# Reshaping a nanobody against a DUF2190 family protein

The surface this nanobody covers is a largely nonpolar patch of strands, bordered by loops that carry acidic and basic side chains. It belongs to a DUF2190 family protein from Paenibacillaceae.

Target sequence: MARFVRSDGGYNQPTTVGIPVAASQTINVGDIIQITAASGLASAAIASSTTVVGVAQNAITTGASPTAQDIVYIIPAEDNVFRVAYSGTTKTSIAQADLYGTLFNLANKTTVNLDNTTGGMCQIVGYNNAQQTADVVFAVAKKV

Starting nanobody: EVQLVESGGGLVQAGGSLRLSCVASGITLSRYYLAWYRQPPGNERDWVATIIRRQTVYADSVKGRFTVSRDNAKNTLYLQMNSLEPEDTATYYCWDNEHRIWGQGTLVTVSS

Predicted structure:
């Protein structure tokens, strides 16, 4: 599961935001959340996700016809660091040289794929190879 | 009493630009989740763009051409649409998820 580590530039409790959930979702606490391109609604992230918006703080399951009441509360990706498991068959661990550089893709809604850097969105800012975790910042586009 | 009102639609030639506005009255626009949707003639409503706090997310068909923004002092959400294509022809709606309210829509027609 992905876990909040800290806010950048502050020692604050993270705020959460409510996002309406797409159809046919099973979201667990700690799932990485994207915006689904077809609907603009929240869904669990997948390996090809480029639109990560945060990490789920509640579980929710939706059927074929979700409503505006079907809400996942996320800690936003913006300005926050998260601890995420990593995977890889070629690259099996993180090295100091990986920090603040290469953007890695997800393997799934809870895991960074160390073998995939094409169009990646996870920047590594810390790691623990004994636990196989990365501390990541998600690349996000924002407008002030 | 409580409403979202879109404006700024109209007829424009392909390659042109429009800026849509969505003004809230009776409520303060959500600071969390606001979105633009569009409904092409004879089709279902499609998602265009979302703003979550300051993070912006766009449908693939509009990335690089459309920009969502907001002005909290004016209680207004904006959609700047550049490099318009005939496929962008639709009625555009804003959505405030916190208050569960749609605007009435503004028609954008893009001619060849």
């Amino acid at each position: 599961m992905a876990r909040f580590v800290r806010s950048d530039g502050g020692y604050n409790q993270p705020t959460t935001v409510g996002i309406p959930v797409a159809a046919s979702q099973t979201i667990n606490v700690g799932d990485i959340i994207q915006i689904t391109a077809a609907s603009g609604l929240a869904s669990a992230a997948i390996a090809s996700s480029t639109t990560v918006v945060g990490v789920a703080q509640n579980a929710i399951t939706t059927g074929a016809s979700p409503t505006a009441q079907d809400i996942v509360y996320i800690i936003p990706a913006e300005d926050n660091v998260f601890r995420v498991a990593y995977s890889g068959t070629t690259k099996t661990s993180i090295a100091q040289a990986d920090l603040y550089g290469t953007l890695f893709n997800l393997a799934n809604k809870t895991t960074v794929n160390l073998d995939n850097t094409t169009g990646g969105m996870c920047q590594i800012v810390g790691y623990n190879n004994a636990q196989q975790t990365a501390d990541v910042v998600f690349a996000v586009a924002k407008k002030v | 009493e409580v409403q979202l009102v879109e404006s700024g639609g109209g007829l424009v030639q392909a390659g042109g630009s429009l800026r849509l506005s969505c003004v809230a009255s009776g409520i303060t626009l959500s600071r969390y989740y606001l979105a633009w949707y569009r409904q092409p003639p004879g089709n279902e409503r499609d998602w265009v763009a979302t703003i979550i706090r300051r993070q912006t997310v766009y449908a693939d068909s509009v990335k690089g051409r459309f920009t969502v923004s907001r002005d909290n002092a004016k209680n207004t959400l904006y959609l700047q649409m550049n490099s318009l294509e005939p496929e962008d022809t639709a009625t555009y709606y804003c959505w405030d998820n916190e208050h569960r309210i749609w605007g009435q829509g503004t028609l954008v027609t893009v001619s060849s």

Numbering is sequential along each chain, not by an antibody scheme. All structures, and all verdicts on whether binding rises, falls or holds, are computed rather than measured. Each round mutates the incumbent, the best design so far, and is compared with it.

## Q55F

What does a phenylalanine do in CDR2? Q55F is predicted to impair binding, so the starting design stays. The binder's Q55 hydrogen-bonds to the backbone of target V52. The ring reaches additional target residues, I35, T51 and A141, but cannot make that bond, and the binder's R54 loses its backbone bond to target K143.

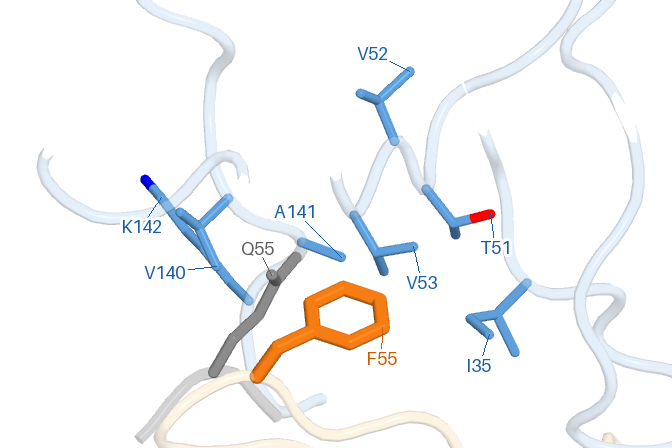
Q55F among target I35, V52, V53 and V140, with the old side chain gray, the new one orange and the target blue. These views use one predicted model apiece and draw its polar contacts as dashes; some don't hold up in repeat predictions, and the text doesn't count them.

## R53L and N97Q

How does R53L in CDR2 fare alongside N97Q in CDR3? The pair is predicted to be harmful, with some doubt, and is dropped. Arginine lies against target V17 and P76, whereas the shorter leucine only grazes target E78. Glutamine keeps asparagine's contact with target P20.

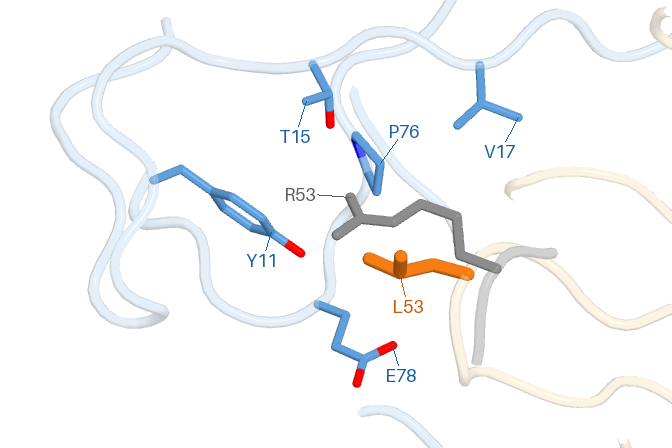
R53L near target V17, P76 and E78.

## Y32R and I52P

What if CDR1 takes Y32R and CDR2 takes I52P? Together they are predicted to destabilize the complex severely and are discarded. The tyrosine normally rests on target V17, the isoleucine on target I19, I35 and V53. The mutant cannot be placed reliably, so no new contacts explain the result, though proline may distort CDR2.

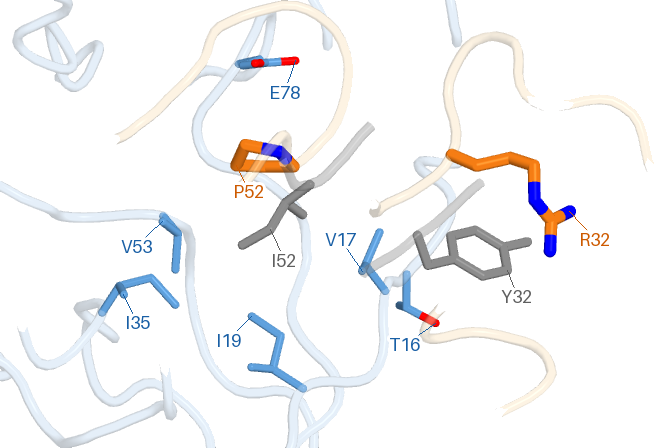
Y32R and I52P near target V17, I19, I35 and V53.

## Y33Q and R53G

Can CDR1 and CDR2 accept the smaller side chains of Y33Q and R53G? Binding is predicted to be badly impaired, and neither is kept. The binder's Y33 covers target I19 and P20 and hydrogen-bonds to the backbone of target G40. Removing both its ring and the arginine plausibly strips away too much packing, but the modelled arrangement is too uncertain to tell.

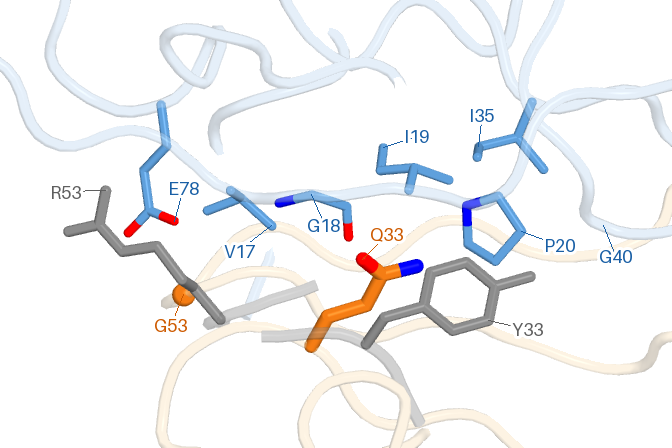
Y33Q and R53G near target V17, I19, P20 and G40.

## Y32N and Y33R

What happens when Y32N and Y33R replace neighboring CDR1 tyrosines? The exchange is predicted to be harmless but no better, so the incumbent stands. Asparagine still touches target V17. Arginine lies on target I19 and bonds to the backbone of target G18, perhaps compensating for the lost contacts with target P20 and G40.

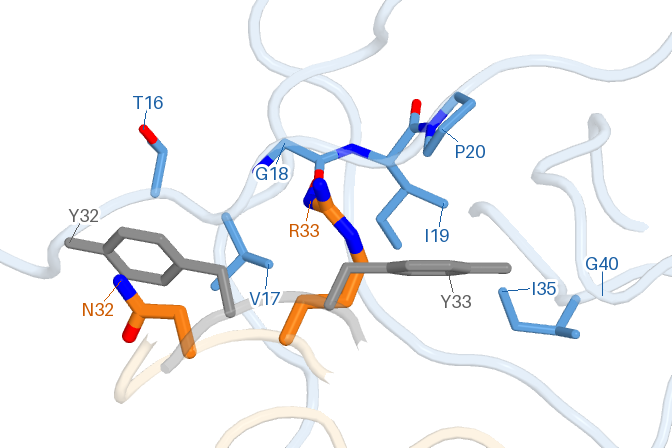
Y32N and Y33R beside target V17, G18, I19 and P20.

## T56L and R100Q

What comes of T56L in CDR2 with R100Q in CDR3? They are predicted to stabilize the complex, and both enter the incumbent. Leucine preserves threonine's backbone bond to target A141 and extends its packing from target K143 to K142, perhaps suiting the lysines' hydrocarbon stems. Glutamine stays on target A68 but lets go of target Q69. Either mutation could account for the gain.

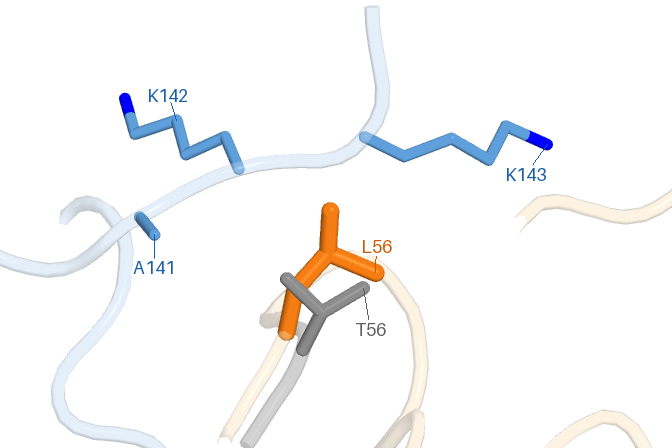
T56L beside target A141, K142 and K143.

## R54K and V57Y

How does CDR2 respond to R54K and V57Y? This combination is predicted to be very harmful and is set aside. Lysine keeps the charge, yet loses arginine's salt bridges to target E78 and D79 and the backbone bond to target K143. Tyrosine retains valine's contact with target I35, but its bulk may shift the loop, since the backbone bonds to target V52 and A141 also disappear.

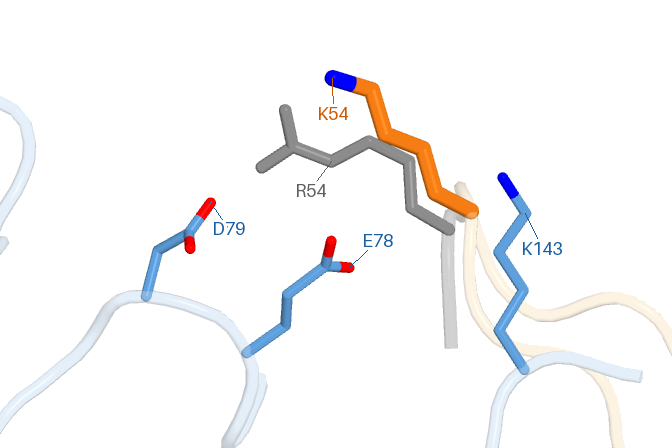
R54K near target E78, D79 and K143.

## Y33D and V57A

Where do Y33D in CDR1 and V57A in CDR2 lead? A large destabilization is predicted, leaving the incumbent unchanged. Aspartate abandons target I19, P20 and G40 for V17, while alanine hardly reaches target I35 and T51. Both withdraw nonpolar surface from a greasy patch, a likely cause.

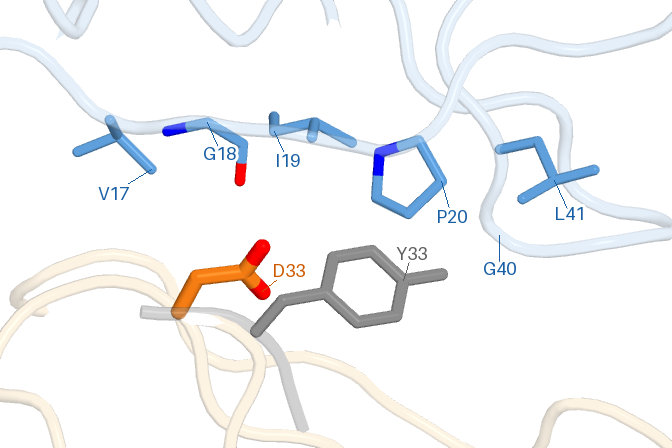
Y33D near target V17, I19, P20 and G40.

## L56K and N97E

What do the charges of L56K in CDR2 and N97E in CDR3 bring? They are predicted to impair binding greatly and are not retained. Lysine loses leucine's hold on target A141, K142 and K143, possibly repelled by those lysines. Glutamate moves from target P20 to G18, and the binder's framework Y37 loses its bond to the backbone of target S39.

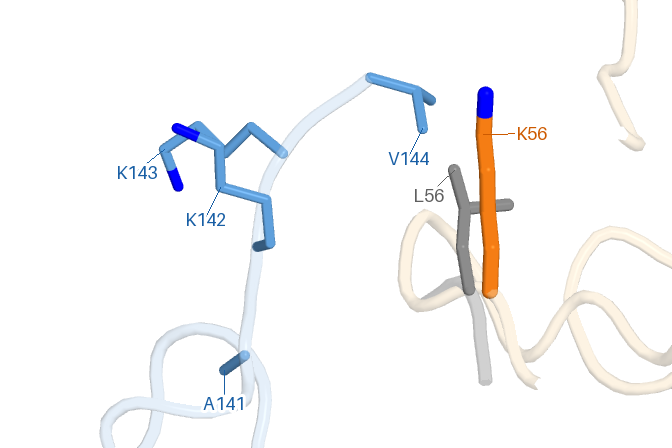
L56K near target A141, K142 and K143.

## Q55I

How does the branched side chain of Q55I sit in CDR2? It is predicted to be strongly harmful, so glutamine remains. Isoleucine touches target V53 and E78 but cannot bond to the backbone of target V52, and the loop's backbone bonds to target A141 and K143 vanish. As with phenylalanine, losing the amide seems to unseat CDR2.

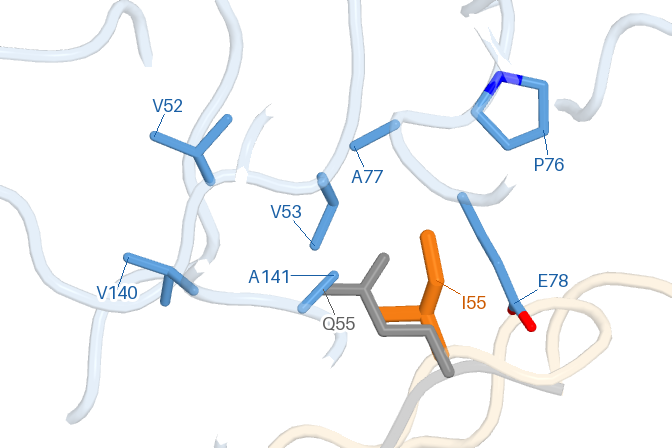
Q55I among target V52, V53, E78 and V140.

## I52V and N97Y

What follows from I52V in CDR2 and N97Y in CDR3? Improved binding is predicted, and both are carried forward. Valine only brushes the patch that isoleucine occupied. Where asparagine touched just target P20, tyrosine also covers target I19, A68 and I71 and bonds to the A68 backbone. The binder's W95 now meets target P20 and L41. The ring is a plausible contributor, but it is not tested alone.

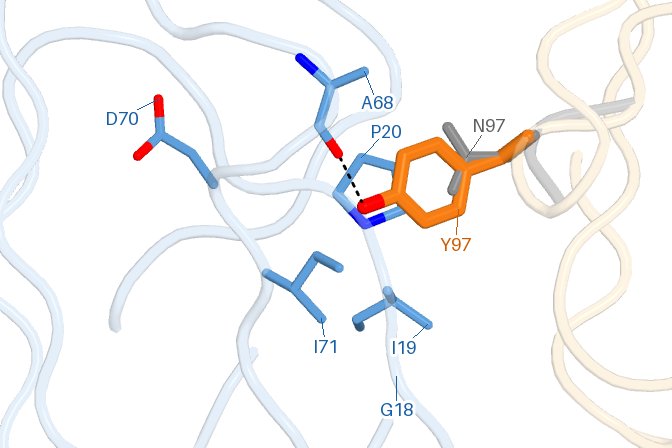
N97Y among target I19, P20, A68 and I71.

## Q55W and V57Y

What is the effect of two CDR2 aromatics, Q55W and V57Y? The complex is predicted to be much less stable, and both are rejected. Tryptophan lies against target A77, E78 and V140, giving up glutamine's bond to the backbone of target V52. Tyrosine takes over that bond, but the binder's L56 loses its backbone link to target A141, suggesting a displaced loop.

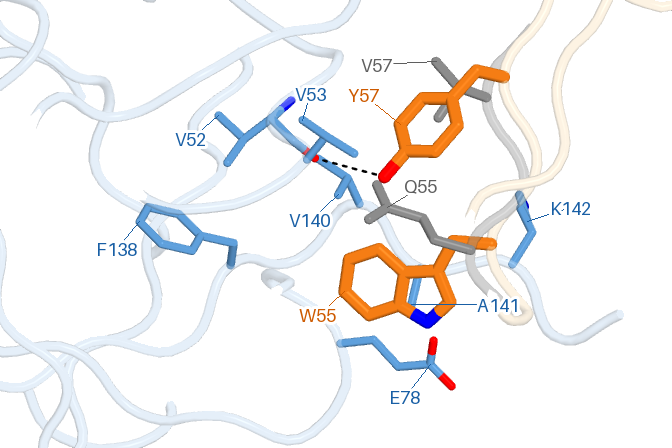
Q55W and V57Y near target V52, V53, E78 and V140.

## Y33L and R54D

How do Y33L in CDR1 and R54D in CDR2 play out? They are predicted to be highly harmful, and the incumbent holds. Leucine keeps target I19 but misses P20 and G40. Aspartate preserves the backbone bond to target K143 while placing a negative charge beside target E78, where repulsion is likely.

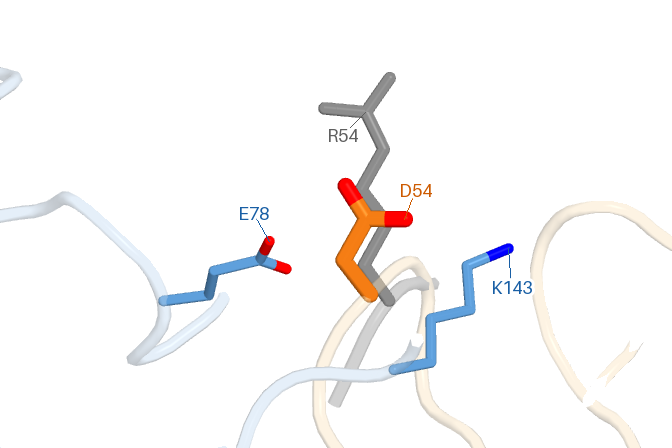
R54D beside target E78 and K143.

## I51V and Q100E

Do I51V in CDR2 and Q100E in CDR3 matter? They are predicted to be harmless, with no gain, and are not adopted. Neither isoleucine nor valine at binder position 51 has a lasting target contact, and glutamate merely loosens glutamine's contact with target A68. Both positions appear peripheral.

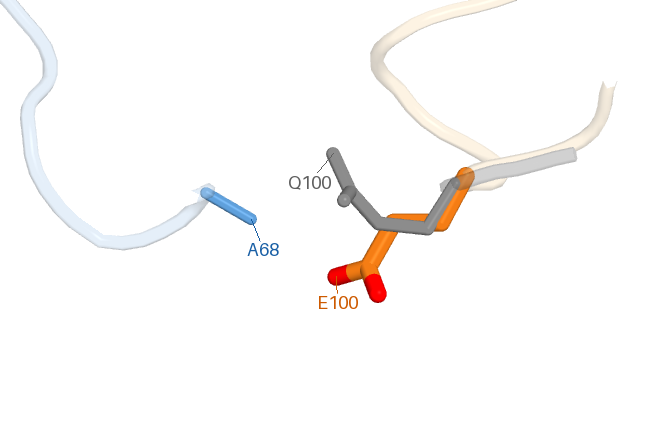
Q100E near target A68.

## Y33F

What does removing a CDR1 hydroxyl with Y33F do? It is predicted to be helpful and joins the incumbent. Phenylalanine gives up the bond to the backbone of target G40, keeps target I19 and P20, and adds target I35. A wholly nonpolar ring apparently suits this patch better.

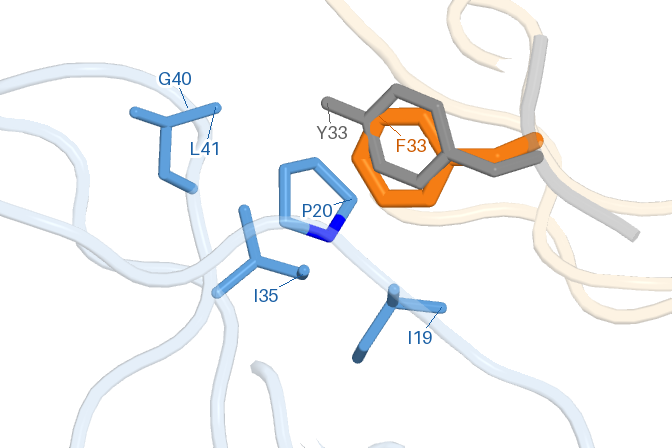
Y33F among target I19, P20, I35 and G40.

## What the target wants

The best design carries Y33F, I52V, T56L, N97Y and R100Q. It is predicted to bind far better than the start, with a confidently modelled interface.

Final nanobody: EVQLVESGGGLVQAGGSLRLSCVASGITLSRYFLAWYRQPPGNERDWVATIVRRQLVYADSVKGRFTVSRDNAKNTLYLQMNSLEPEDTATYYCWDYEHQIWGQGTLVTVSS

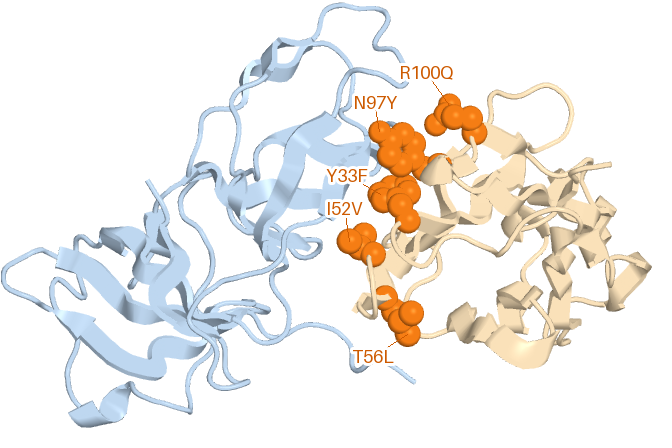
The final complex, target pale blue and binder pale orange, with side chains that differ from the start as orange spheres.

The predictions favor aromatic cover over target I19 and P20: phenylalanine at binder position 33 and, less certainly, tyrosine at 97. Arginine at 33 is tolerated alongside Y32N. The binder's W95, Y32 and R53 and its framework Y37 and W47 surround this core, though none is tested alone.

In CDR2, the predictions favor glutamine at 55 to bond with the backbone of target V52, arginine at 54 facing target E78 and D79, leucine at 56 by target A141, and a compact valine at 57 on target I35 and T51.

The clearest thing to avoid is a hydrophobic replacement for the binder's Q55. Evidence from paired mutations also argues against acids at binder positions 33, 54 and 97, lysine at 54 or 56, proline at 52, and tyrosine or alanine at 57.